# Mutating a minibinder against OhrA

The starting design was an 82-residue helical minibinder set against OhrA, an organic hydroperoxide resistance protein from Actinomycetes.

Target sequence: MTTELYTATVSATATGVTSDDGVLSLSVREPAELGGPGEATNPEQLMAAALSSCLVESLRIALGTVGGSVDELAVKGTVVLTDSDASGYDAKFALSVSLPGTDNPEAVLAQATSICPFLKVIDAVDVTLE

Starting binder: NSKLKYDEFTAEILEIMQAEMKELLDRLKNSKVKDEKLIKEAETIIKIIDWFLNNNIGVSDEFFKYYEKKVKEVEEFLKEAQ

In silico complex, binder last:
Amino acid sequence: MTTELYTATVSATATGVTSDDGVLSLSVREPAELGGPGEATNPEQLMAAALSSCLVESLRIALGTVGGSVDELAVKGTVVLTDSDASGYDAKFALSVSLPGTDNPEAVLAQATSICPFLKVIDAVDVTLE
Amino acid sequence: NSKLKYDEFTAEILEIMQAEMKELLDRLKNSKVKDEKLIKEAETIIKIIDWFLNNNIGVSDEFFKYYEKKVKEVEEFLKEAQ
């Protein structure tokens, strides 16, 4: 049996995104590197933010298992957009995790990767410990 | 393979893994040569697996790979400590 806990709905147009509850409201533009006007966020930043913030919450839970501190926990998310003759546009996702002062940080990260719901559905995310 | 980690078979696998690491921990604690870091890591792994079982959460491929790496490290240490 599956229980639905939360549903977010976002509408996107050529100029931005708005959530049904109004909490998310952002201008979205292509970056200058792709010929756009820049000066706003873009899908690459939004995906990096979603992946990194999800892993932060998963790491908070994992640190709770071992009694670790969350005070200096940090995740850096990177999305690289590539273009190739073989497949055209592709995206590479990477998450770099900092757990200073944590005993067994490799174990904590390994636990967190089992908790994060986005990592369960997105296979090609490179997750590393600093 | 990763889709199956969140079902009833994943819980059975976790129980087997936990029993294996508990046996290795006992051997680490009874070894004439002590490696306190490996002992602490084994204890942490047992605690994390217990958490997965208590929350009905399966494990990622990354956790399986981490677990297998640590089993090999402990087994190599115990072999050399004989």

The binder's second and third helices lay against a largely helical patch of the target. From helix 2, Ile48, Trp51 and Phe52 supplied nonpolar contacts, while Lys40 and Thr44 met the target's Asp103 and Asn104. Ser60, in the connecting loop, hydrogen-bonded to the target's Thr113 and Ser114. Helix 3 contributed Phe63, Tyr66 and lysines paired with the target's Glu106.

All structures and binding effects here were predicted by computer, not measured. Each round mutated the best binder so far, called the parent sequence, and was compared with it.

## Round 1: Lys70 to Met

The binder's Lys70 formed a salt bridge with the target's Glu106. With Met in its place, predicted affinity hardly moved, and the parent sequence stayed. Met made no lasting target contact, so this bridge seemed dispensable, perhaps because the binder's Lys69 also paired with Glu106.

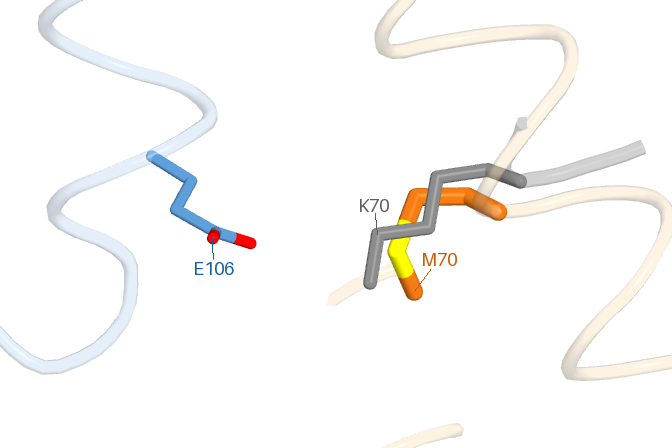
Lys70 to Met near the target's Glu106, with the old side chain gray, the new one orange and target residues blue. Only one of the repeated predictions is pictured each time, with dashes for its possible hydrogen bonds; only those that persist from model to model count as bonds in the text.

## Round 2: Ile48 to Ala, Glu62 to Ala, Lys69 to Ser and Lys70 to Ala

Ile48 rested against the target's Ala107 and Gln111, Glu62 grazed its Thr113, and both lysines paired with its Glu106. Together, the mutations were computed to be highly unfavorable and were dropped. The binder could no longer be placed reliably. Losing nonpolar bulk and salt bridges at once may explain this, but no single mutation could be blamed.

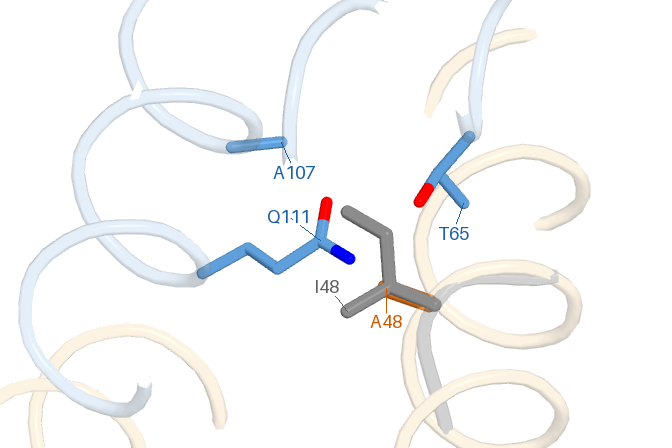
Ile48 to Ala, overlaid on the earlier pose, with the target's Thr65, Ala107 and Gln111.

## Round 3: Ile48 to Thr

Here only Ile48, the helix 2 contact with the target's Ala107 and Gln111, changed. Predicted affinity fell sharply, and Ile stayed. The binding geometry became uncertain. Thr is branched like Ile but smaller and more polar, suggesting that this spot needed a well-fitted hydrophobic group.

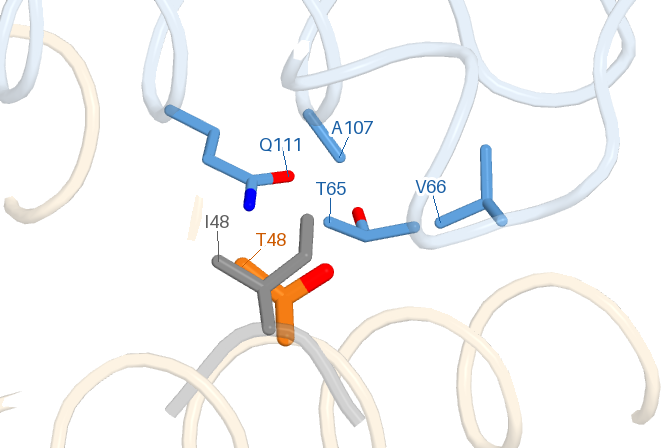
Ile48 to Thr beside the target's Thr65, Val66, Ala107 and Gln111.

## Round 4: Tyr6 to Phe, Glu41 to Asp, Ile48 to Phe and Glu62 to Pro

Tyr6 had no regular target contact, Glu41 and Glu62 skimmed the target's Asn104 and Thr113 respectively, and Ile48 touched its Ala107 and Gln111. The calculation disfavored the set, which was discarded. No trustworthy pose emerged. Phe48 may have been too bulky, or Pro62 may have disturbed helix 3, but the effects could not be separated.

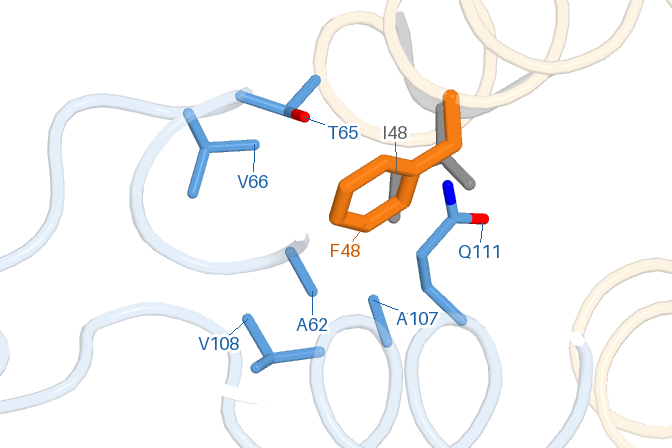
Ile48 to Phe among target residues including Thr65, Val66, Ala107 and Gln111.

## Round 5: Gly58 to Pro

Gly58, in the binder's connecting loop, lightly touched the target's Ser114. The modelled interaction was about as strong with Pro, so the parent sequence stood. Pro brushed the target's Ser114 and Lys120. The loop apparently did not need glycine's flexibility here.

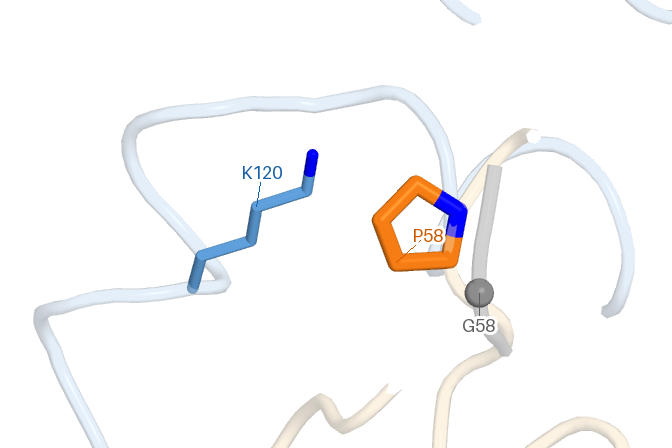
Gly58 to Pro near the target's Lys120.

## Round 6: Phe52 to Tyr

Phe52 on helix 2 leaned on the target's Gln111 and Ser114. Tyr was predicted to diminish binding greatly and was rejected. The complex had no dependable arrangement. Since Tyr adds only a hydroxyl, the ring's tip probably lacked room or a partner for a polar group.

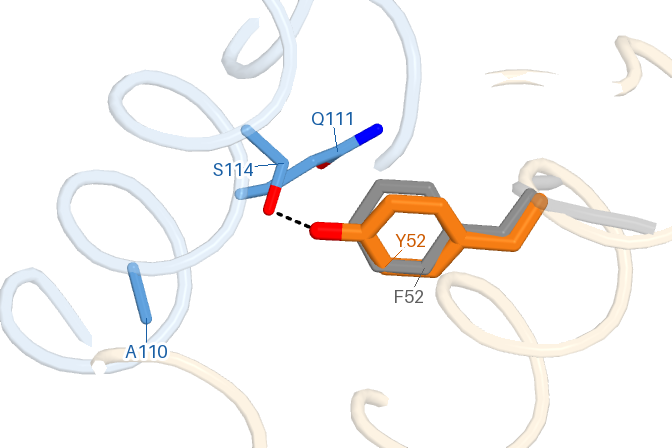
Phe52 to Tyr beside the target's Ala110, Gln111 and Ser114.

## Round 7: Glu62 to Leu

Glu62 on helix 3 only just reached the target's Thr113. Leu left predicted affinity essentially level and was not kept. It did settle against the target's Ala110 and Thr113, showing that added contact need not bring a computed gain.

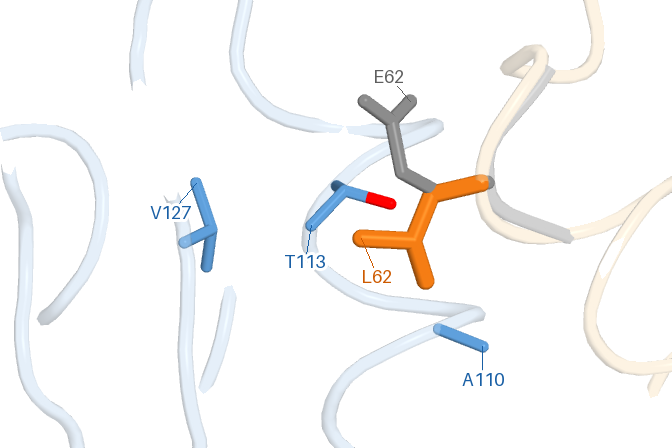
Glu62 to Leu with the target's Ala110, Thr113 and Val127.

## Round 8: Val59 to Pro

The binder's loop residue Val59 made glancing contact with the target's Ser114. Pro was favored by the calculation and entered the parent sequence. Its contact was just as faint, so the interface offered no explanation. Proline restricts the backbone and may have steadied the loop beside Ser60.

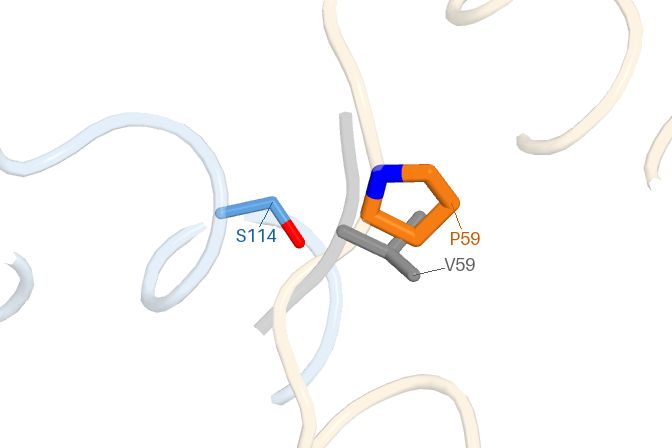
Val59 to Pro near the target's Ser114.

## Round 9: Ser60 to Phe

Ser60 hydrogen-bonded to the target's Thr113 and Ser114, also engaging the latter through a backbone bond. The modelled interaction got weaker with Phe, so Ser remained. Phe retained a backbone bond to Ser114 and lay against it and the target's Lys120, while the binder's Phe52 shifted from Ser114 to the target's Ile115. The ring probably could not compensate for losing the hydroxyl's hydrogen bonds.

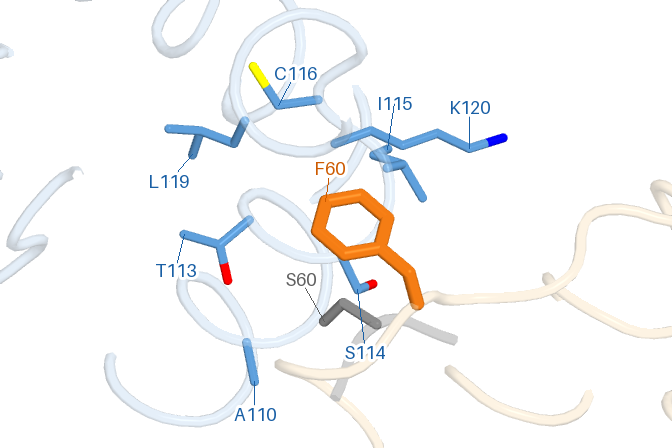
Ser60 to Phe among target residues including Thr113, Ser114 and Lys120.

## Round 10: Glu62 to Met

Glu62 still sat at the fringe of the target's Thr113. With Met, predicted affinity rose, giving a new parent sequence. Met stretched across the target's Leu109, Ala110, Thr113 and Val127. Elsewhere, the target's Glu106 lost both its bridge to Lys70 and a like-charge encounter with the binder's Glu41. Because Leu had made little difference, Met's longer, flexible reach likely mattered more than hydrophobicity alone.

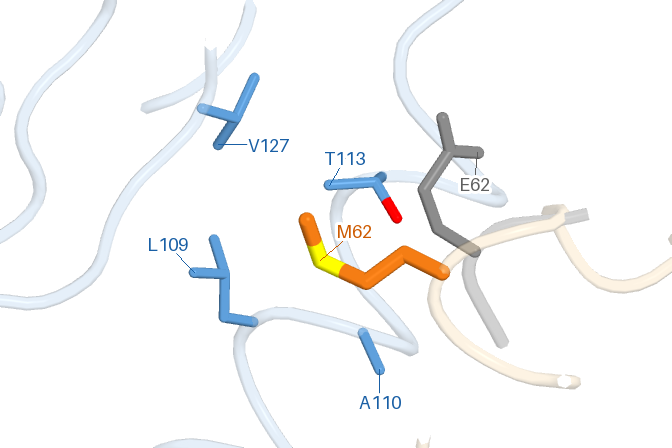
Glu62 to Met with the target's Leu109, Ala110, Thr113 and Val127.

## Round 11: Tyr66 to Arg

Tyr66 on helix 3 covered the target's Glu106, Ala107 and Ala110. Arg was computed to be strongly unfavorable and went no further. It formed a salt bridge with Glu106 but left the alanines, and the binder's Lys69 lost its own bridge. In effect, it seemed to give up nonpolar coverage merely to exchange one ion pair for another.

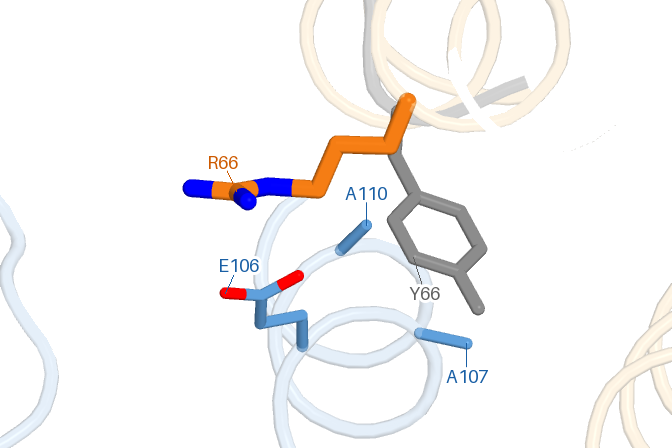
Tyr66 to Arg beside the target's Glu106, Ala107 and Ala110.

## Round 12: Glu41 to Gln

Glu41 on helix 2 brushed the target's Asn104. The calculation was indifferent to Gln, and Glu was retained. Gln made the same marginal contact, suggesting that the charge mattered little in this parent sequence.

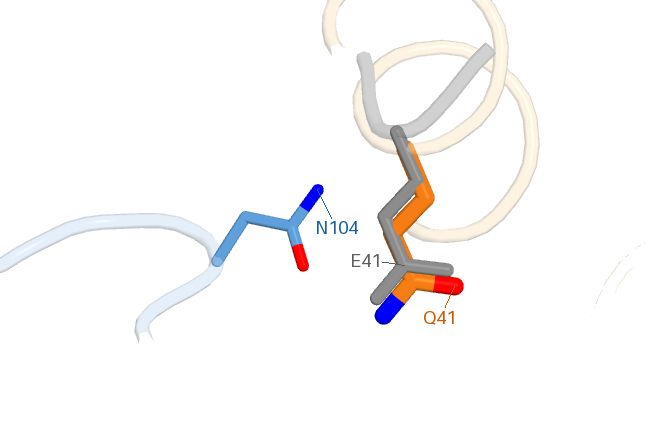
Glu41 to Gln near the target's Asn104.

## Round 13: Phe63 to Leu

Phe63 on helix 3 sat against the target's Ala110. Leu was predicted to diminish binding and was set aside. It still touched Ala110, and the binder's Trp51 gained contact with the target's Gln111. These contacts did not explain the decline, though the smaller side chain may have filled the space less well.

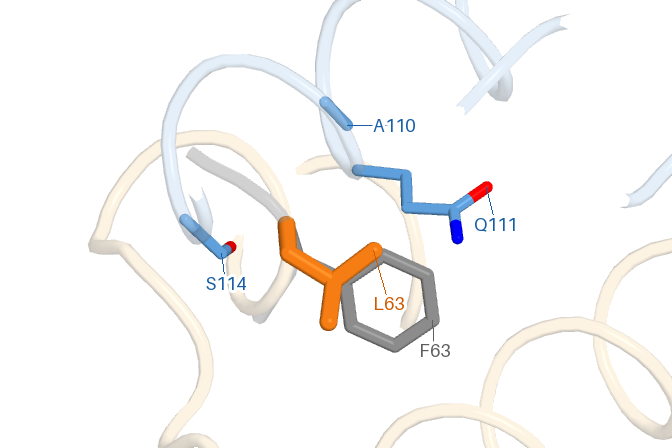
Phe63 to Leu with the target's Ala110, Gln111 and Ser114.

## Round 14: Phe63 to Ile

The same ring over the target's Ala110 was next replaced with Ile. Predicted affinity fell, leaving Phe in place. Ile reached the target's Ala110 and Gln111, and the binder's N-terminus picked up its Lys120 and Asp123, but Trp51 lost its contact with the target's Ile61. With both aliphatic replacements disfavored, the broad, flat ring seemed to matter.

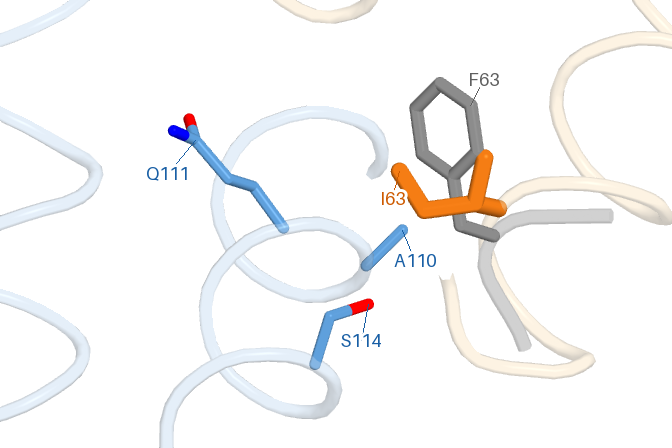
Phe63 to Ile with the target's Ala110, Gln111 and Ser114.

## Round 15: Thr44 to Asp

Thr44 on helix 2 touched and hydrogen-bonded to the target's Asn104. Asp was predicted to boost binding and was carried forward. It kept a hydrogen bond to Asn104 and met the target's Val66. The binder's Ile48 also reached Val66, and Glu41 closed in on Asn104, so helix 2 may have seated more snugly.

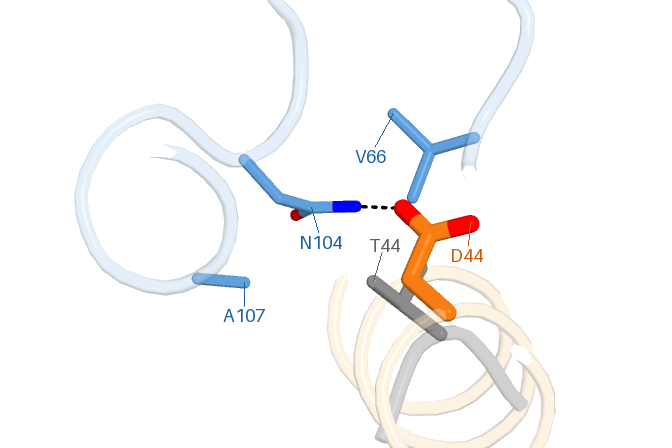
Thr44 to Asp beside the target's Val66, Asn104 and Ala107.

## Round 16: Ile16 to Glu, Glu41 to Asp, Trp51 to His and Gly58 to Pro

Ile16 on helix 1 had no stable target contact. Glu41 rested on the target's Asn104, Trp51 spanned its Ile61, Thr65 and Ile115, and Gly58 grazed its Ser114. The modelled interaction got stronger, and all four mutations were kept.

His51 hydrogen-bonded to the target's Gln111 while still touching Ile115. Asp41 bonded to Asn104, as did the binder's Tyr66, while Asp44 lost that bond. The binder's Ile57 gained contact with Ser114, Pro58 remained peripheral, and Glu16 stayed off the interface. The new hydrogen bonds may have helped, but no mutation could be credited individually, and Pro58 alone had earlier been neutral.

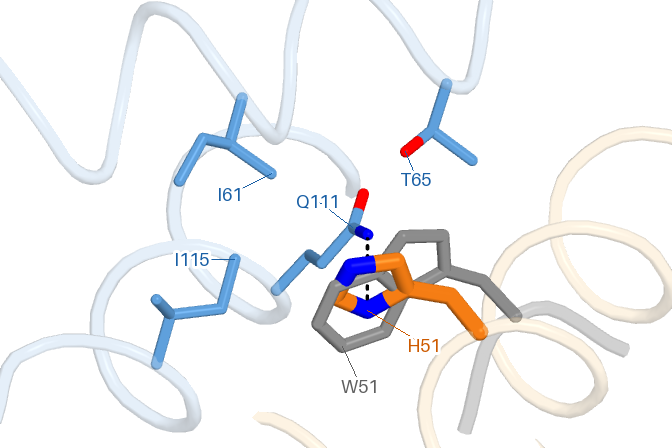
Trp51 to His with the target's Ile61, Thr65, Gln111 and Ile115.

## The final design

The best design combined the mutations from rounds 8, 10, 15 and 16. The calculation favored it by a wide margin over the start, and its interface was predicted with confidence.

Final binder: NSKLKYDEFTAEILEEMQAEMKELLDRLKNSKVKDEKLIKDAEDIIKIIDHFLNNNIPPSDMFFKYYEKKVKEVEEFLKEAQ

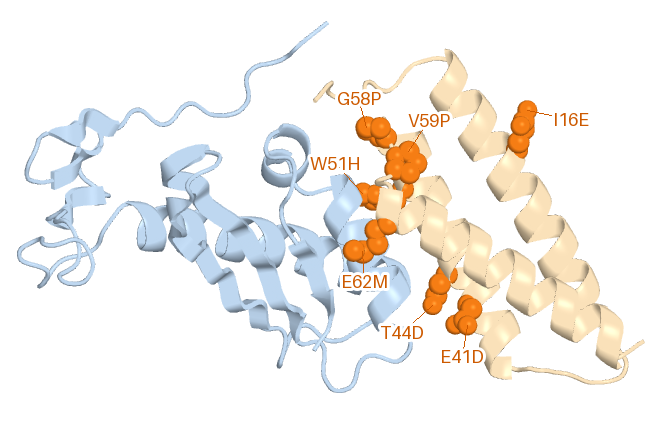
The final complex, with the target pale blue, the binder pale orange and side chains that differ from the start as orange spheres.

## What OhrA wants from a binder

The predictions favor close-fitting nonpolar side chains along the target's helix from Ala107 to Ser114. On the binder, that means Ile48 against the target's Ala107 and Gln111, Phe52 over its Gln111 and Ser114, and aromatic rings at 63 and 66 over its Ala110 and Ala107. A long, flexible Met62 extends coverage to the target's Leu109 and Val127.

Around this core, they favor a small hydrogen-bonding Ser60 facing the target's Thr113 and Ser114, preceded by Pro59, and Asp44 near its Val66 and Asn104. Asp41 and His51 provide polar partners for the target's Asn104 and Gln111, though they were favored only within a group. Lys69 pairs with the target's Glu106, while the bridge from Lys70 appears optional.

The predictions argue against a smaller, polar residue at binder position 48, a hydroxyl on the ring at 52, a bulky replacement for Ser60, Leu or Ile at 63, and trading the ring at 66 for a salt bridge.